# Substitutions in an antibody Fv against RecO

The target is the DNA recombination and repair protein RecO from Staphylococcaceae, possibly a single domain of it.

Target sequence: MRQKGIIIKAVDYGESDKIITILNEHGAKVPLMARRAKKVKTGLQAQTQLFVYGLFIYNKWRGMGTLNSVDVISQHYKLQMDLYVRQLCVSGS

Starting Fv, numbered sequentially along each chain: VH: QVQLQQPGTDLVKPGASVKLSCKASGYTFTPLQMHWVKQRPGQGLEWIGNIDPDDGETNQNEKFKNKATLTVDKSSSTAYMHLSSLTSEDSAVYYCAIQEFKDEYWGQGTTLTVSS VL: DIVMTQSQKFMSTSVGDRVSVTCKASQNIDDGVAWYQQKPGQSPKALIYSASTRASGVPDRFTGSGSGTDFTLTISDVQSEDLTEYFCEQVDSSPYTFGGGTKLEIK

Predicted complex (target, then binder):
Amino acid sequence: MRQKGIIIKAVDYGESDKIITILNEHGAKVPLMARRAKKVKTGLQAQTQLFVYGLFIYNKWRGMGTLNSVDVISQHYKLQMDLYVRQLCVSGS
Amino acid sequence: QVQLQQPGTDLVKPGASVKLSCKASGYTFTPLQMHWVKQRPGQGLEWIGNIDPDDGETNQNEKFKNKATLTVDKSSSTAYMHLSSLTSEDSAVYYCAIQEFKDEYWGQGTTLTVSS
Amino acid sequence: DIVMTQSQKFMSTSVGDRVSVTCKASQNIDDGVAWYQQKPGQSPKALIYSASTRASGVPDRFTGSGSGTDFTLTISDVQSEDLTEYFCEQVDSSPYTFGGGTKLEIK
């Protein structure tokens, strides 16, 4: 499965894993197990942080997926959206 | 090490309610969704719904929306399914299940018998 | 709701054979299929998820294939313990739904 989304939740699971939740293009929340996301060798530490926007590649299972990889589009999507919102508020208010 | 403990049987009368339990151990309870599945003899498996124990958010099969209510108690690591207005069609084995990475763990099931 | 159809309720086979259990979805579900084994008196056991990925500890003789609407669980070199019941489940969209099951029996 391949879906664009933004990470809106990330929690540690055990010593090395994370469970992330992405908000996809359809407005659905998709929880994903990110195996060994806290290990440098996986390359997932930066890719599984809050507000990473990208293409998420994962295996489906009932309600929760298992993350294979992330093709990052933006690592700081919330900051970019915050800057746009701040610019609109200053000019519009 | 992951264990989901369910009572083996429960016998109830038509029209009553029952609260089925699933006590979890051997894993971190709050990030993993708890699923409930019904199996009647010869009729296969039906997904009832799930609950996110972190915030109590549920997804339920519309077929069970007015039959089953899913809750959790974080302090005891226990999930509950409340079944109301019981009929003979509710007689079944009820499983709880979780997914942890490439593993799926199921309780042994509670056999619910609704009999006058 | 998405209907999952296992067209054969019973299949006869022998130890050492290759057998294929099929499942058809009523609409495109991409790779959103899981396969389960259930022995009498036991809970279901996951074998395959995402149509083709084996669950932990599942022997290599179990393989899953297919995408879209047509899915297959293949058991190569059938063992006596494999002569039991198999279910597919679509896990693409809620409500998640199961096939009716296929029982493998000795020929």

Every structure and binding effect described here is computed, and none is measured.

## VH Y27A and E104N

Q: This mutant changes VH Y to A at position 27 (CDR-H1) and VH E to N at position 104 (CDR-H3). The starting Fv has no reliable placement on RecO, so neither residue has known contacts. Would the mutant bind any differently?

A: Yes, more weakly, by prediction. It also lacks a reliable placement, so contacts cannot explain the loss. The starting Fv remains the parent sequence.

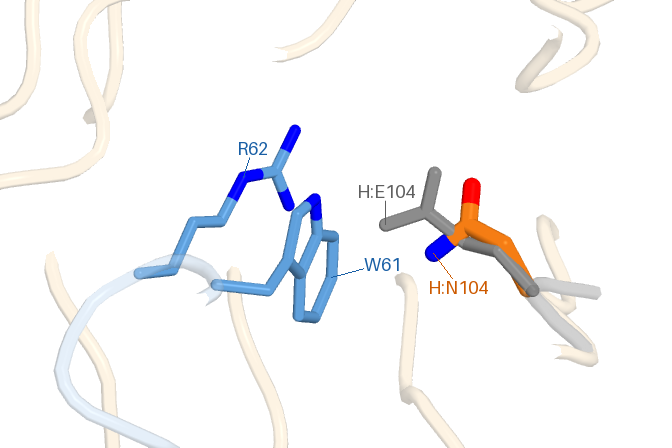
VH E104N near target W61 and R62, with the old side chain gray, the new one orange and target residues blue. Throughout, dashed lines are the polar contacts of just the one model drawn; a bond that most other predictions lack is treated as absent in the text.

## VH P31D

Q: Is VH P to D at position 31, a CDR-H1 site with no assignable contacts, a gain or a loss?

A: Seemingly a loss in predicted binding. A rigid proline gives way to a charged side chain, but without a dependable model the cause stays open.

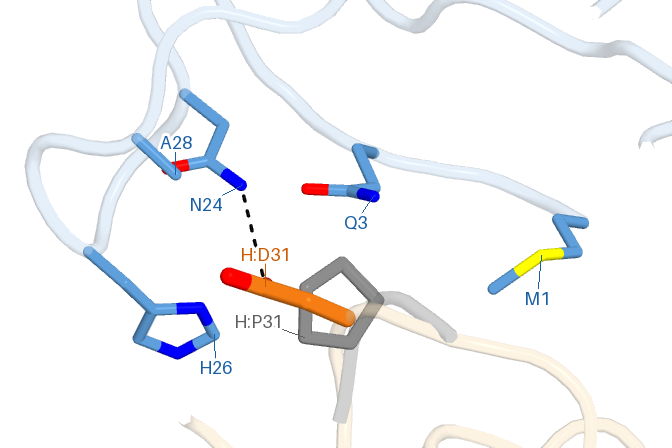
VH P31D, with the old binder overlaid on the new pose, near target M1, Q3, N24, H26 and A28.

## VH Y27S and VL Y49E

Q: Does the Fv bind better with VH Y to S at position 27 and VL Y to E at position 49, in the framework? Neither tyrosine has established partners.

A: No, it is predicted to bind worse. Two aromatic rings go at once and the docking stays uncertain, so neither substitution can be singled out.

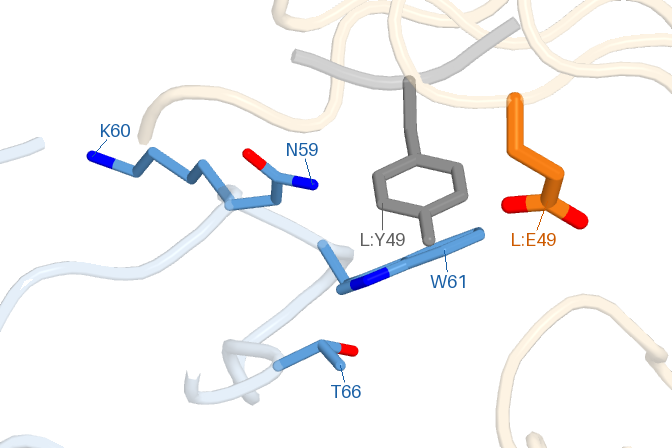
VL Y49E near target N59, K60, W61 and T66.

## VL Y49F and E89K

Q: Take VL Y to F at position 49 and VL E to K at position 89 (CDR-L3), both without defined contacts. True or false: together they would favor binding.

A: False; they are predicted to disfavor it. One removes a hydroxyl and the other reverses a charge, but no trustworthy complex shows which matters.

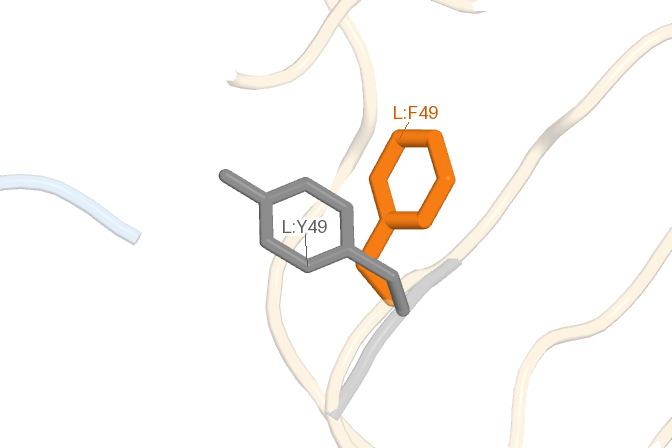
VL Y49F, with the old binder overlaid on the new pose and no target residue close enough to draw.

## VH Q99H and E104D

Q: Do VH Q to H at position 99 and VH E to D at position 104, both CDR-H3 sites with undetermined contacts, impair binding?

A: Yes, predicted binding is impaired. The interface remains unresolved and offers no explanation.

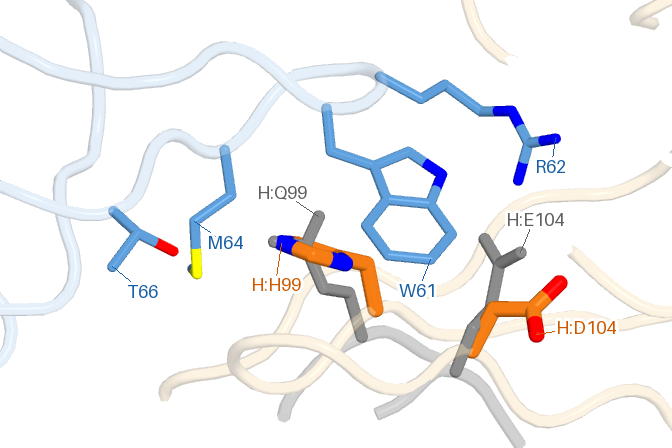
VH Q99H and E104D near target W61, R62, M64 and T66.

## VL Y49L

Q: Would VL Y to L at position 49, whose partners are still unknown, make any difference on its own?

A: No, essentially none is predicted. The Fv still finds no definite position, so this says little about the ring's value in a formed interface. The parent sequence stays.

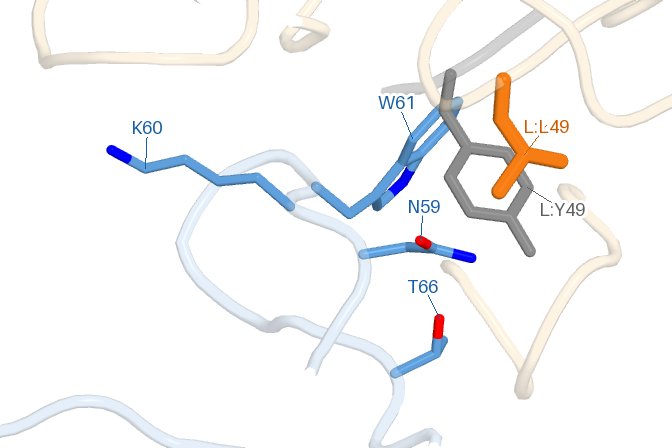
VL Y49L near target N59, K60, W61 and T66.

## VL D30H

Q: What about VL D to H at position 30, a CDR-L1 residue with no established contacts: gain or loss?

A: Seemingly neither; the prediction is a wash. Removing this negative charge leaves the docking unsettled, and the substitution is not kept.

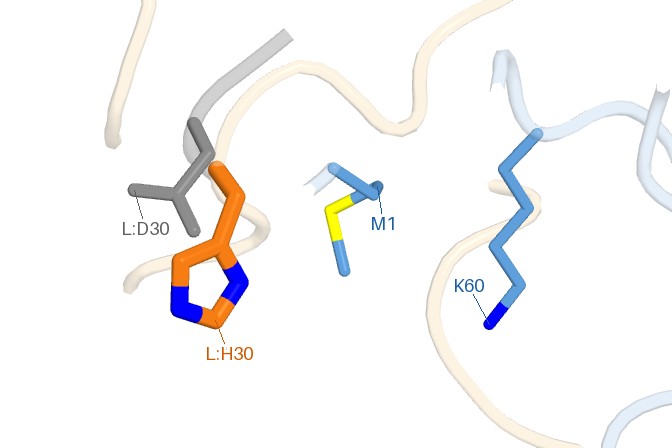
VL D30H near target M1 and K60.

## VH P31D and M34F

Q: Does the Fv bind better when VH P to D at position 31 comes with VH M to F at position 34? Neither CDR-H1 residue has known partners.

A: No, modelled binding is worse, again without a credible complex. Aspartate alone was already unfavorable, and phenylalanine does not rescue it.

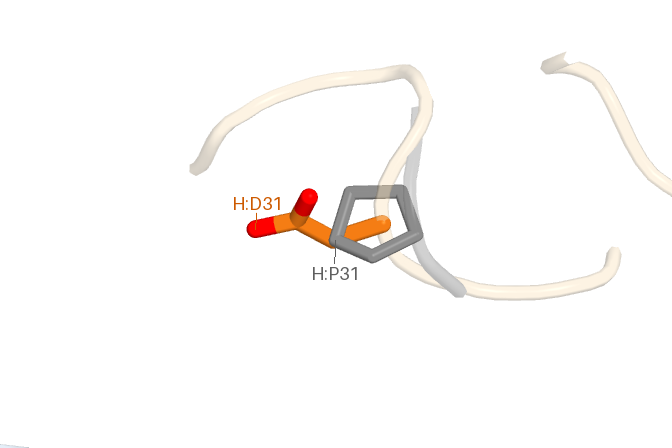
VH P31D, with the old binder overlaid on the new pose and no target residue within drawing range.

## VH E100Y

Q: VH E100 in CDR-H3 has no assignable contacts either. True or false: E to Y at position 100 would favor binding.

A: True, by prediction, and a well-defined complex appears. VH Y100 rests against target Y13 and M33 and hydrogen-bonds to target D17. A ring with a polar tip plausibly suits this mixed surface and helps settle the Fv in this background. This mutant becomes the parent sequence.

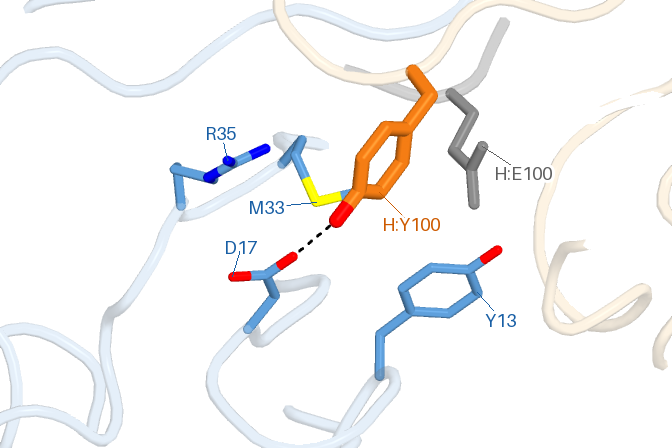
VH E100Y near target Y13, D17, M33 and R35.

## VH P31L

Q: In the parent sequence, VH P31 lies against target Y13 and I19. Does P to L at position 31 impair binding?

A: Yes, predicted binding suffers, and the placement becomes uncertain again. Leucine is hydrophobic like its would-be partners, so its greater bulk or a change in loop shape may be responsible.

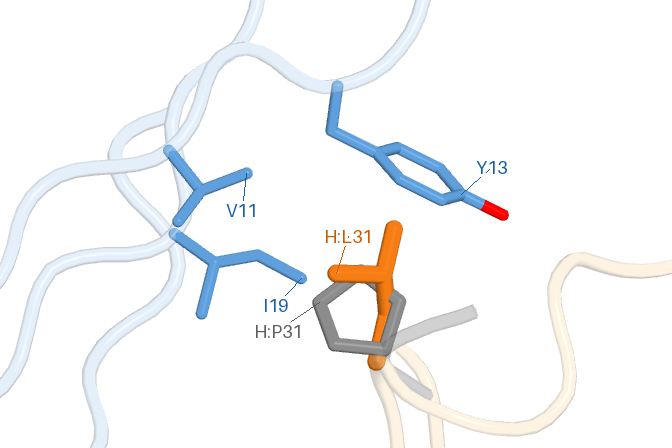
VH P31L near target V11, Y13 and I19.

## VH E104Q and VL A55L

Q: VH E104 touches target W61 and forms a salt bridge with target R62, while VL A55 in CDR-L2 only grazes W61. Would VH E to Q at position 104 with VL A to L at position 55 change binding?

A: Yes, it is predicted to be stronger. VH Q104 stays against W61 without the salt bridge, and VL L55 makes no lasting contact. VH H35 now meets target W61, VH F101 meets target A34, and VL Y49 hydrogen-bonds to target T66. VL A46 leaves W61, and VH Q99 loses its hydrogen bond to the target's M64 backbone.

The gain may come from this resettling, though neither substitution can take sole credit. Both enter the parent sequence.

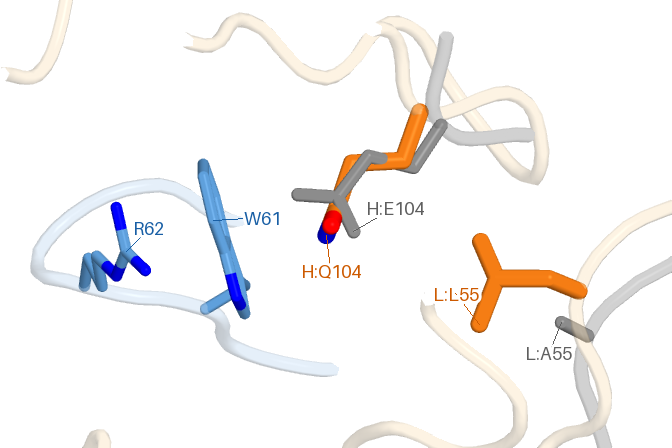
VH E104Q and VL A55L near target W61 and R62.

## VH L32Y and VL V91L

Q: VH L32 in CDR-H1 sits against target Y13 and I19. VL V91 in CDR-L3 contacts target W61 and R62 and shares a backbone-to-backbone hydrogen bond with R62. Is VH L to Y at position 32 with VL V to L at position 91 a gain or a loss?

A: Seemingly a large loss in predicted binding, and no dependable complex survives. Both side chains grow at sites already in contact, so crowding is plausible at either or both.

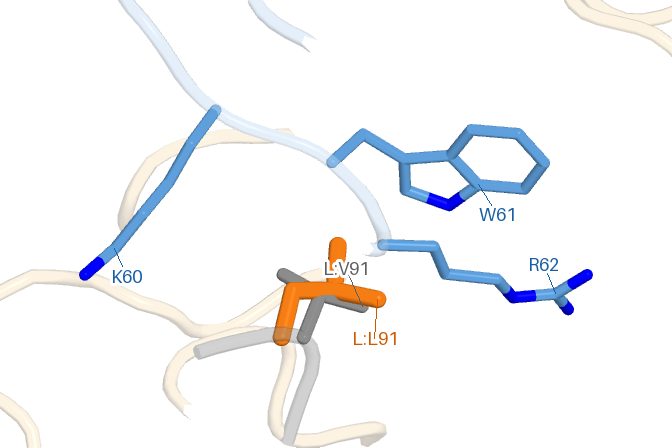
VL V91L, with the mutant overlaid on the earlier design's pose, near target K60, W61 and R62.

## VH N50Y and Y100E

Q: VH N50 in CDR-H2 just brushes target R62, and VH Y100 engages target Y13, M33 and D17. Does the Fv bind better with VH N to Y at position 50 and VH Y to E at position 100?

A: Yes, far better in the prediction. VH Y50 only skims target G63. VH E100, the starting residue restored, lies against target Y13 and hydrogen-bonds to it. VH Q33 gains a hydrogen bond to the target's G63 backbone, VH H35 gains one to target R62, and VH F101 gains contact with target Y13 while leaving T66.

Tyrosine improved on glutamate earlier, so the preference at position 100 may depend on its surroundings, or Y50 may indirectly outweigh a cost there. This mutant cannot separate the two. It becomes the parent sequence.

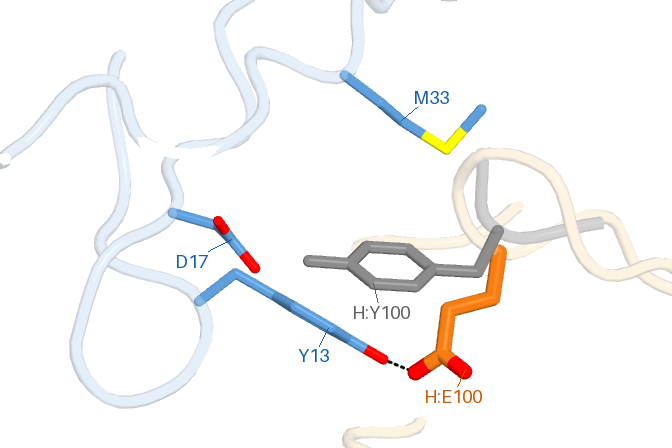
VH Y100E near target Y13, D17 and M33.

## VL D31Y and V91E

Q: VL D31 in CDR-L1 lightly touches target M1, and VL V91 still holds target W61 and R62. True or false: VL D to Y at position 31 with VL V to E at position 91 would favor binding.

A: False; it is expected to disfavor binding. VL Y31 finds no stable partner. VL E91 contacts W61 and R62 and hydrogen-bonds to W61, but the backbone bond to R62 disappears. So do the salt bridge from VL D92 to target K60 and the contact of VH L32 with target I19.

VH Q33 gains contact with target G63, and new hydrogen bonds join VH Q99 to W61 and VL Y36 to R62. These apparently fail to compensate, although either substitution could cause the loss. The parent sequence stays.

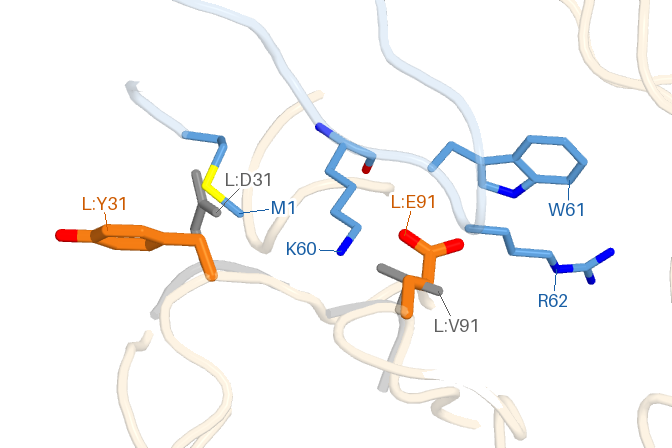
VL V91E and D31Y near target M1, K60, W61 and R62.

## VH P31A

Q: VH P31 still rests on target Y13 and I19. Does P to A at position 31 impair binding?

A: No, predicted binding is about the same. VH A31 keeps Y13, but both it and VH L32 lose I19. VH Q33 loses its contacts with target G63 and M64, while VH Q99 picks up M64. Since aspartate and leucine fared worse in earlier backgrounds, this site seems to prefer a compact, nonpolar residue. Proline is retained.

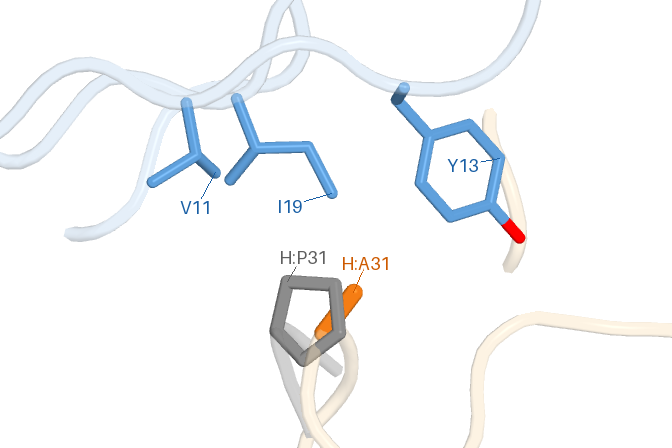
VH P31A near target V11, Y13 and I19.

## What the predictions favor against RecO

The best design carries VH N50Y, VH E104Q and VL A55L, with VH position 100 back at glutamate. It has a well-defined modelled interface and is predicted to bind far better than the starting Fv.

Final sequence: VH: QVQLQQPGTDLVKPGASVKLSCKASGYTFTPLQMHWVKQRPGQGLEWIGYIDPDDGETNQNEKFKNKATLTVDKSSSTAYMHLSSLTSEDSAVYYCAIQEFKDQYWGQGTTLTVSS VL: DIVMTQSQKFMSTSVGDRVSVTCKASQNIDDGVAWYQQKPGQSPKALIYSASTRLSGVPDRFTGSGSGTDFTLTISDVQSEDLTEYFCEQVDSSPYTFGGGTKLEIK

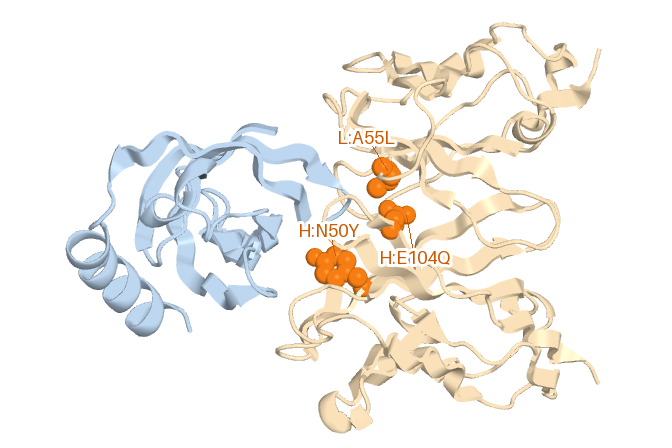
The whole final complex, with the target pale blue, the binder pale orange and side chains that differ from the start as orange spheres.

The predictions favor covering two target patches. Around target Y13, I19 and M33, they favor compact nonpolar residues at VH 31 and 32 and the aromatic VH F101, with VH E100 hydrogen-bonding to Y13.

Around target W61 and R62, they favor close packing with polar support. VH H35, Q99 and Q104 and VL Y49 and V91 surround W61, and VL Y36 hydrogen-bonds to it. R62 lies against VH W47 and VL Y96, pairs with VL E89, and hydrogen-bonds to VH H35 and the VL V91 backbone. Acidic VH D54 and VL D92 meet target K9 and K60. Most of these roles are read from the model and were not tested singly.

The predictions argue against leucine or aspartate at VH 31. Less certainly, because the substitutions came in pairs, they argue against enlarging VH L32, enlarging or charging VL V91, and reversing the charge of VL E89. VH Y50 and VL L55 are worth keeping with their companion substitutions, although they make little or no direct contact.